A leucine on a loop of the target, a polyketide cyclase / dehydrase and lipid transport protein, sat among side chains from two helices of an 87-residue minibinder. All structures and binding effects described here were computed rather than measured, and may be mistaken.

Target sequence: MHQPEDELLAEALGRINYGGKIASRFLKNDISEFDSELQLGFGPALERVRTVLVELAPGARPELEAAGTDRVTLRVLTGGGALNLNPVVVTVEVTRSGEQTTAVHVRAIAKEGLIKQRAGQKTAERVAALLNGAGPSR

Starting binder: GKYTMKEVAKEINKVMKEARKELIENNPKFQTPEMKEILKGIYGLWEHNFNNVVREEFGGKKVSPKELKKLLKILRKAIKEKEKDLL

In silico complex, binder last:
């Protein structure tokens, strides 16, 4: 169960379609997760992640879910805006793993549409590309 | 002629409405007012998804009659597959 992410998705789908909030509960989740380690200290790594999330969801501010000296969790909703794109909730947990290394866990969750577009997987791949400085794989 | 994105969306809407009506008619468990409203939401989200797929595929350009026929066939097949999640 991904209750905070499911609620954000439900609200986003409700904005797209009348009755979409309730309907979303009958849709399957498209979930993709990956781990990465950045060769950056915790502060610089957190700023890299924040920059990636801002680029992923222009105009949105990553929501701080939890913060500690060694661990921060950020969440952003992508899609659903003026173009009514398929909403995807991205959650990134940033954890200090060494003095100059930082562990990053990324989860991308979307509701599966009529046509399986793997929006969660595609979004996770884009985040991975942005974190590594490579261009988008699409 | 060719079909605009608005005209294609209208044809997609017709297919979605027909499919939803058929599902309700064939399944008594969906015939309560509450379930009918839930199904309107589900089919609406499915329609939204498919409209986005079509818009992305064609880049907003007009669609030929052959292309439209193929799209609606794909749509009907996809609806039948996803309806299994409801049954």
């Amino acid at each position: 169960m991904h209750q905070p992410e499911d609620e954000l998705l439900a609200e986003a789908l409700g904005r797209i379609n009348y009755g979409g909030k309730i309907a979303s509960r009958f849709l399957k989740n498209d979930i993709s997760e990956f781990d990465s380690e950045l060769q950056l200290g915790f502060g610089p790594a957190l700023e890299r992640v924040r920059t990636v999330l801002v680029e992923l969801a222009p105009g949105a501010r990553p929501e701080l879910e939890a913060a500690g000296t060694d661990r921060v969790t950020l969440r952003v909703l992508t899609g659903g805006g003026a173009l009514n794109l398929n909403p995807v909730v991205v959650t990134v947990e940033v954890t200090r793993s060494g003095e100059q290394t930082t562990a990053v866990h990324v989860r991308a969750i979307a509701k599966e549409g009529l046509i399986k577009q793997r929006a969660g997987q595609k979004t996770a791949e884009r985040v991975a590309a942005l974190l590594n400085g490579a261009g988008p794989s699409r | 002629g060719k079909y605009t994105m608005k005209e294609v969306a209208k044809e997609i809407n017709k297919v979605m409405k027909e499919a939803r009506k058929e599902l309700i008619e064939n399944n008594p468990k969906f015939q309560t007012p509450e379930m009918k409203e839930i199904l309107k939401g589900i089919y609406g989200l499915w329609e939204h998804n498919f409209n986005n797929v079509v818009r992305e595929e064609f880049g907003g350009k007009k669609v030929s009659p052959k292309e439209l026929k193929k799209l609606l066939k794909i749509l009907r097949k996809a609806i039948k597959e996803k309806e299994k999640d409801l049954l």

That leucine, L114, was surrounded by W46, N49 and F50 from binder helix 2 and A78, I79 and K82 from helix 3. Helix 2 also lay along target residues L13 to F26. Each candidate was made from the reference, the best design so far, and compared with it.

## Candidate 1: I42L/F50I

The helix 2 mutations I42L/F50I were predicted to impair binding. Binder I42 had rested on target A23 and F26, whereas leucine met L27 instead. Binder F50 had covered target L114 and I115, but isoleucine only grazed I115. Either loss could have mattered, and a new hydrogen bond from the binder's G41 backbone to target N17 apparently did not compensate.

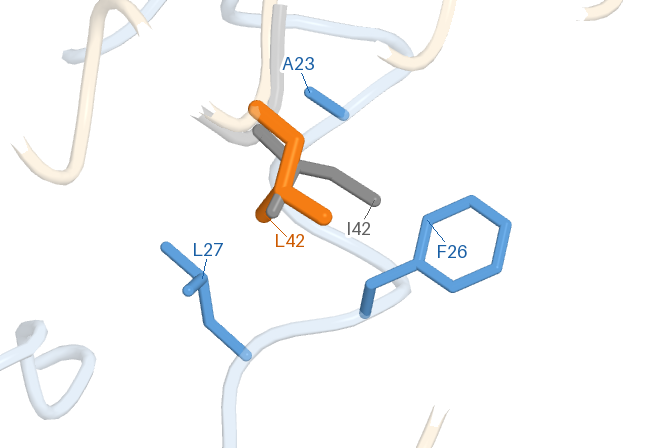
I42L with target A23, F26 and L27, showing the old side chain in gray, the new one in orange and target residues in blue. Dashes in these pictures mark polar contacts in a single prediction; some don't hold up in repeat predictions, and the text doesn't count them.

## Candidate 2: I42V

I42V left predicted binding about the same, and the starting design remained the reference. Valine, a carbon shorter but branched like isoleucine, kept target A23 and lost F26. That contact with F26 therefore seemed dispensable.

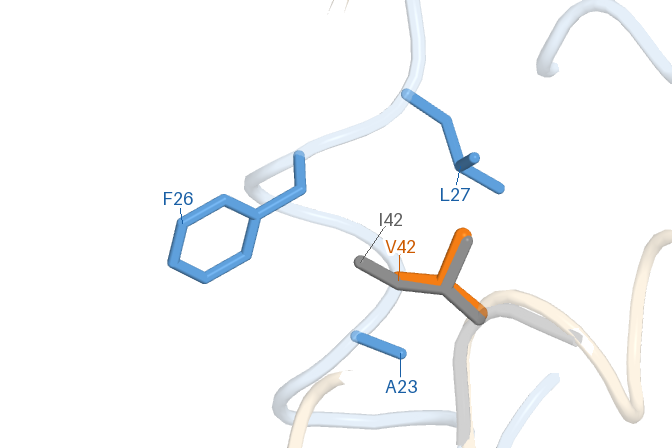
I42V beside target A23, F26 and L27.

## Candidate 3: G41L

G41L, in helix 2, was predicted to impair binding. Glycine had only skimmed the target, while leucine pressed against its N17, G20 and A23. Binder M35 and I38 gained contacts, but L45 lost target N17 and G20, and binder H48 lost target I16. The added bulk probably displaced useful packing farther along the helix.

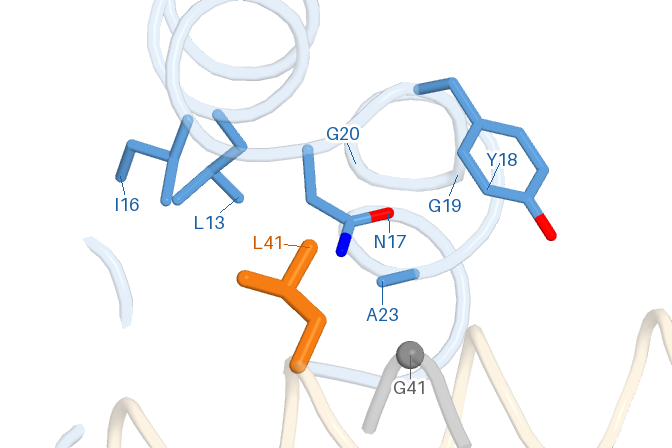
G41L among target residues including N17, G20 and A23.

## Candidate 4: K82R

K82R, in helix 3, was predicted to improve binding and entered the reference. Like lysine, arginine formed a salt bridge with target E112 and lay against L114, although it also approached the target's positively charged K116.

Other changes lay in helix 2. Binder H48 and N52 let go of target N84, while N52 settled on target L85, and binder E56 reached target A82 and hydrogen-bonded to the L83 backbone. The benefit may have come from this rearrangement as much as from arginine's broader charged group.

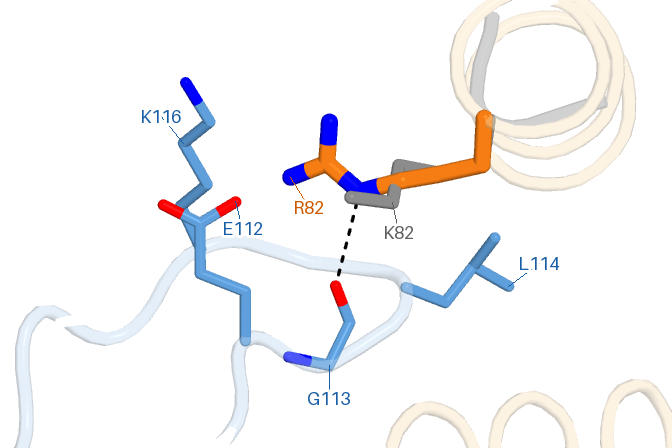
K82R with target E112, G113, L114 and K116.

## Candidate 5: D85L

Also in helix 3, D85L was predicted to impair binding severely. Aspartate had lain against target K28 and formed a salt bridge with it, whereas leucine had no charge to offer and hardly reached it. The helix 2 contacts that arrived with K82R also reverted. Losing the charge pair plausibly loosened an anchor for the whole binder.

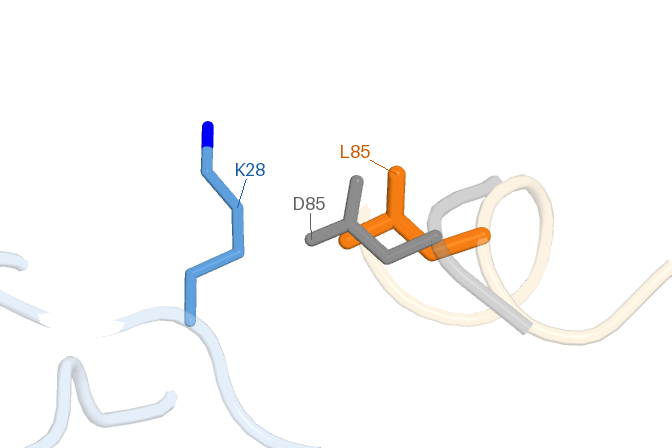
D85L opposite target K28.

## Candidate 6: N52W

Placing tryptophan in helix 2 with N52W was predicted to impair binding. It kept asparagine's contacts with target L83 and L85, and added N84 and a hydrogen bond to the L83 backbone. However, binder E56 lost its own bond to that backbone and its contact with target A82, and binder V53 left target I115. The large ring seemed to gain at its neighbours' expense.

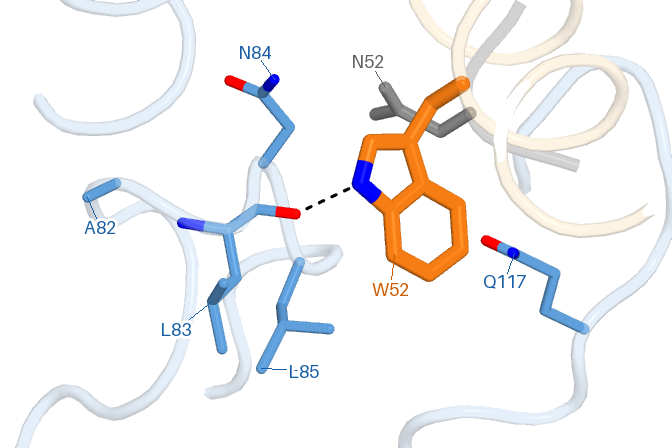
N52W beside the target loop from A82 to L85.

## Candidate 7: I42V

Repeated with K82R present, I42V again made no appreciable difference to predicted binding and was not kept. Valine still held target A23 without F26. Binder R82 also lost its salt bridge to target E112, suggesting that this pair was not essential.

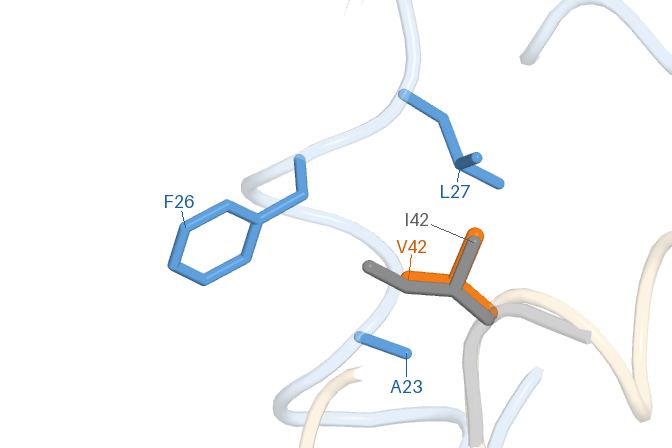
I42V near target A23, F26 and L27.

## Candidate 8: G41Y/D85H

Together, G41Y/D85H were predicted to impair binding greatly. The binder could not be placed reliably, so its new contacts were unknown. Tyrosine may have crowded the target around N17 and A23, and histidine removed the negative charge facing target K28. Both ideas fitted the earlier leucine substitutions, but the effects could not be separated.

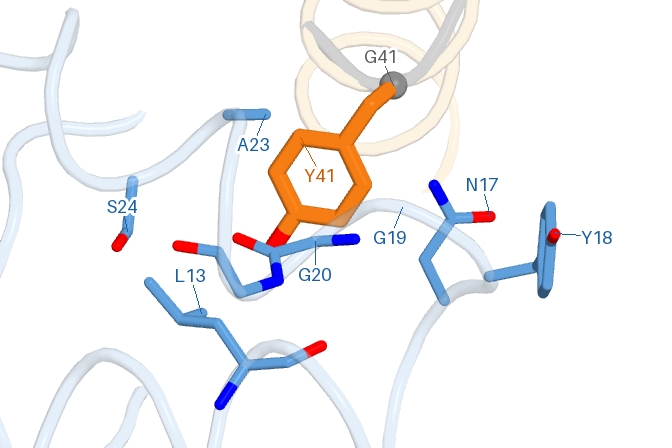
G41Y laid onto the reference's pose, near target N17, Y18, G19, G20 and A23.

## Candidate 9: H48Y/N52A

The helix 2 pair H48Y/N52A was predicted to improve binding, and both mutations were carried forward. Tyrosine kept histidine's contact with target I16 and extended to target L85. Alanine largely withdrew from target L83 and L85, where asparagine had rested. The smaller residue may have made room for the larger ring on this hydrophobic patch, though neither mutation was tested alone.

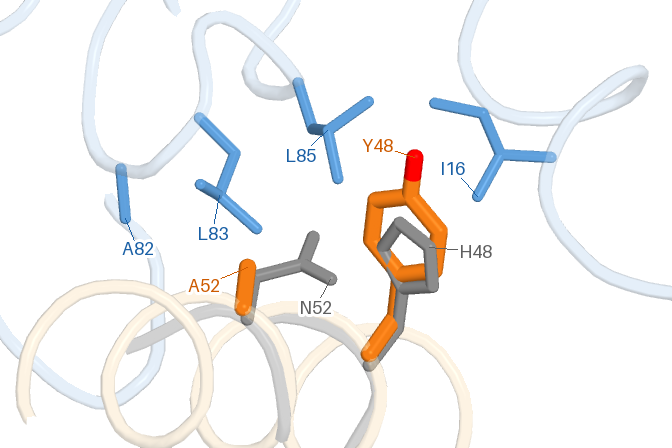
H48Y/N52A with target I16, A82, L83 and L85.

## Candidate 10: N49Q

N49Q, in helix 2, was predicted to impair binding sharply. Asparagine had nestled against target G113 and L114 and hydrogen-bonded to the backbone of L114 and I115. Glutamine bonded to the target's L85 backbone instead, while binder L45 lost target G20 and binder V53 lost target I115. Hydrogen bonds depend on distance and angle, and an extra methylene probably carried the same amide out of position.

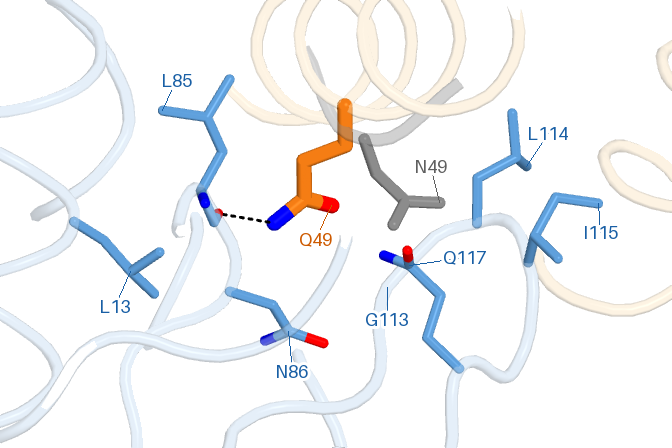
N49Q amid target L85, G113, L114, I115 and Q117.

## Candidate 11: L75Q

The helix 3 mutation L75Q was predicted to improve binding, so it joined the reference. Both leucine and glutamine merely brushed target L114, and the contacts did not explain the gain.

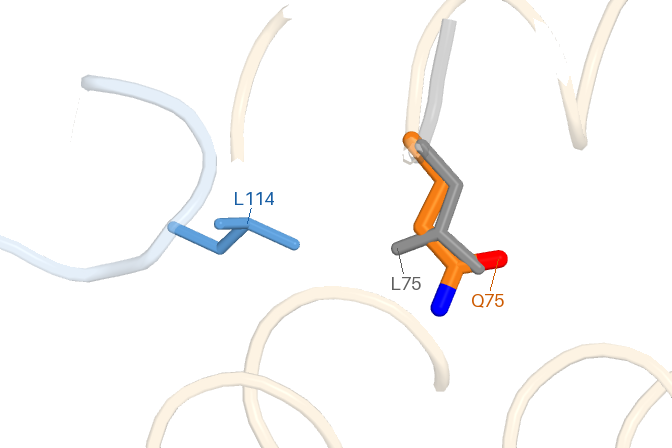
L75Q near target L114.

## Candidate 12: F50L

Predicted binding held steady with F50L, and the reference stayed unchanged. Leucine covered target L114 and I115 as phenylalanine had, so an aromatic ring appeared unnecessary. Isoleucine, which branches closer to the backbone, had lost this packing in candidate 1, albeit alongside another mutation.

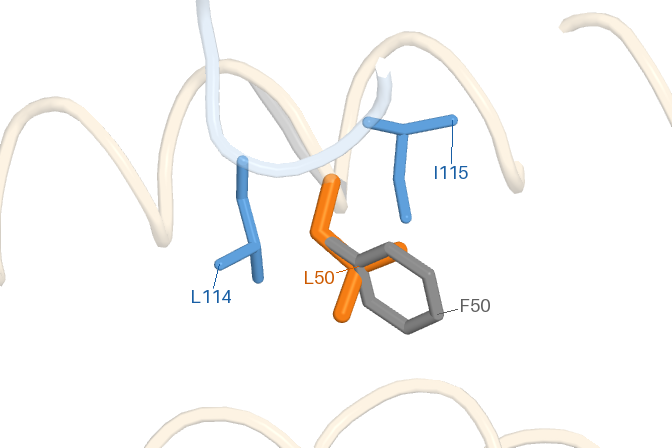
F50L against target L114 and I115.

## Candidate 13: I79A

I79A, in helix 3, had little effect on predicted binding and was not retained. Alanine gave up most of isoleucine's contact with target L114. Meanwhile, hydrogen bonds appeared from binder N49 to target Q117 and from binder R82 to the target's L114 backbone, perhaps offsetting the loss.

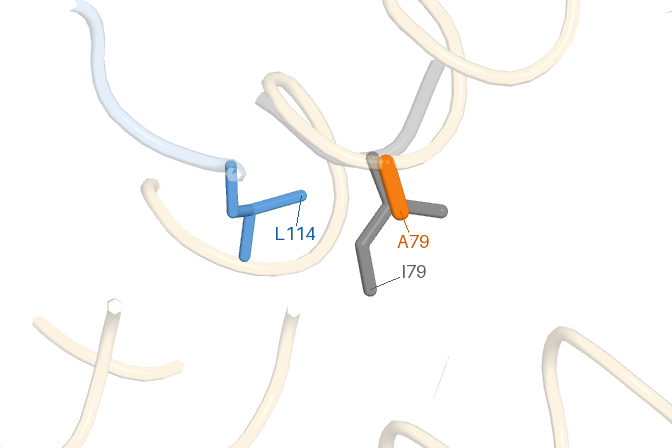
I79A beside target L114.

## Candidate 14: N49E/R82A

The combination N49E/R82A was predicted to impair binding. Glutamate preserved the bonds to the target's L114 and I115 backbone and added another to Q117, so length alone could not explain N49Q. Yet neither new side chain packed closely on target L114, alanine could not pair with target E112, and binder V53 lost target I115. Thinner packing or a more negative surface near E112 may have been responsible, with each mutation's share unresolved.

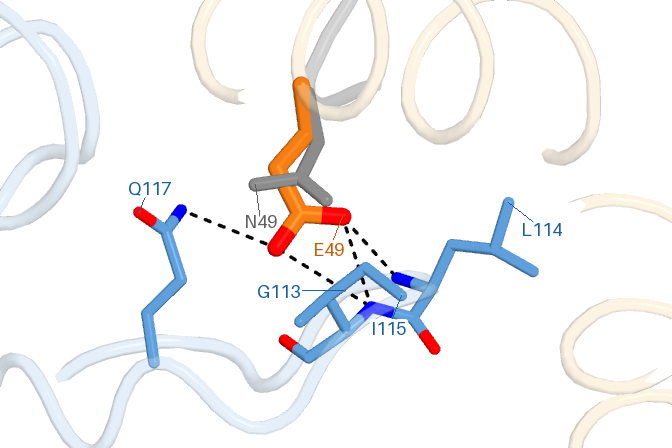
N49E with target G113, L114, I115 and Q117.

## Candidate 15: Y48L

With Y48L, predicted binding was essentially unchanged, and tyrosine stayed. Leucine held target I16 but not L85. Binder A52 closed onto target A82 and L83 as binder E56 lost its packing on L83, and binder V53 traded target I115 for Q117. These exchanges may have balanced out.

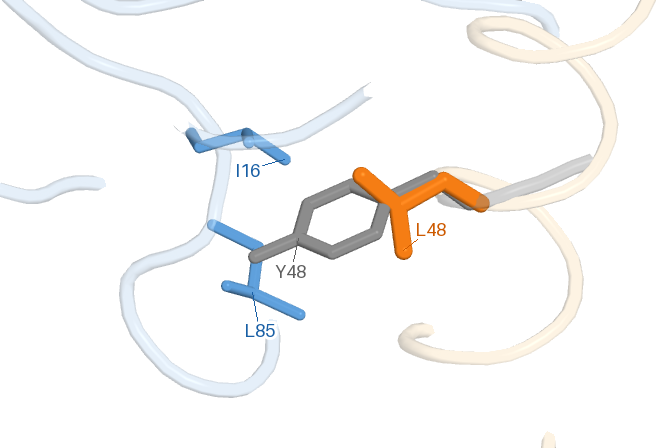
Y48L with target I16 and L85.

## Candidate 16: L45P/R82M

L45P/R82M was predicted to impair binding drastically. No dependable model of the complex emerged. Binder L45 had sat against target L13, N17 and G20, and proline, lacking a backbone amide hydrogen, probably disrupted helix 2. Methionine also removed the charge facing target E112, so proline could not be assigned the whole loss.

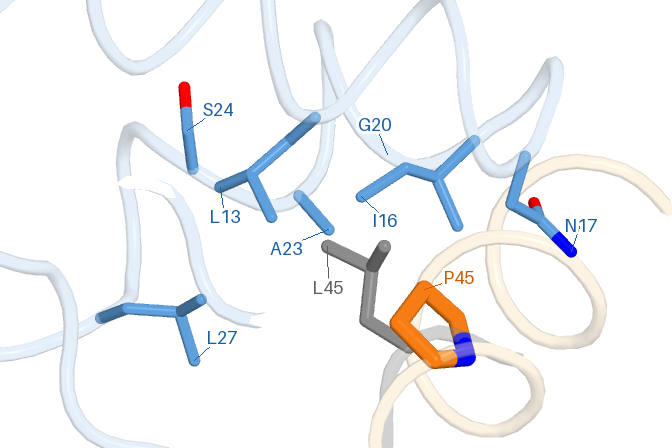
L45P laid onto the reference's pose, near target L13, N17 and G20.

## The final design

Candidate 11 was the best overall. It carried H48Y/N52A/L75Q/K82R, which together were predicted to improve binding greatly over the start.

Final binder: GKYTMKEVAKEINKVMKEARKELIENNPKFQTPEMKEILKGIYGLWEYNFNAVVREEFGGKKVSPKELKKLLKIQRKAIKEREKDLL

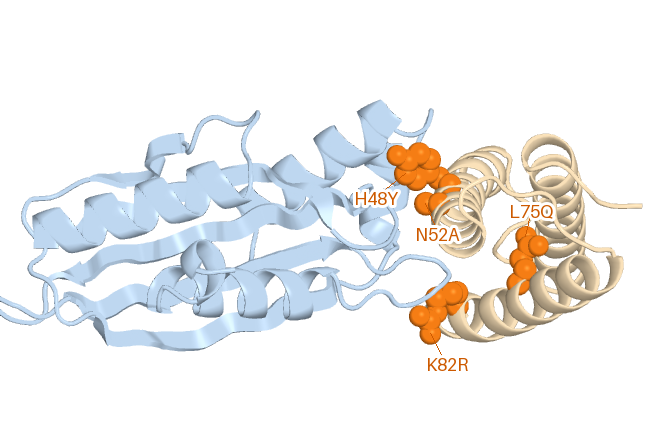
The final complex, with the target in pale blue, the binder in pale orange and side chains that differ from the start as orange spheres.

The predictions favored a hydrophobic cradle for target L114 and I115, built around binder W46 and F50, with leucine tolerated at 50 and alanine at 79. Within it, they favored asparagine at 49, bonded to the target's loop backbone. On helix 3, they preferred aspartate at 85 opposite target K28 and arginine at 82 beside target E112 and L114.

Along helix 2, the favored designs had isoleucine or valine at 42 against target A23, and leucine at 45 against target L13, N17 and G20. Tyrosine or leucine at 48 covered target I16, accompanied by a small alanine at 52. The changes to avoid, some seen only in pairs, were bulk at binder positions 41 and 52, a longer side chain at 49, proline within helix 2 and loss of the negative charge at 85.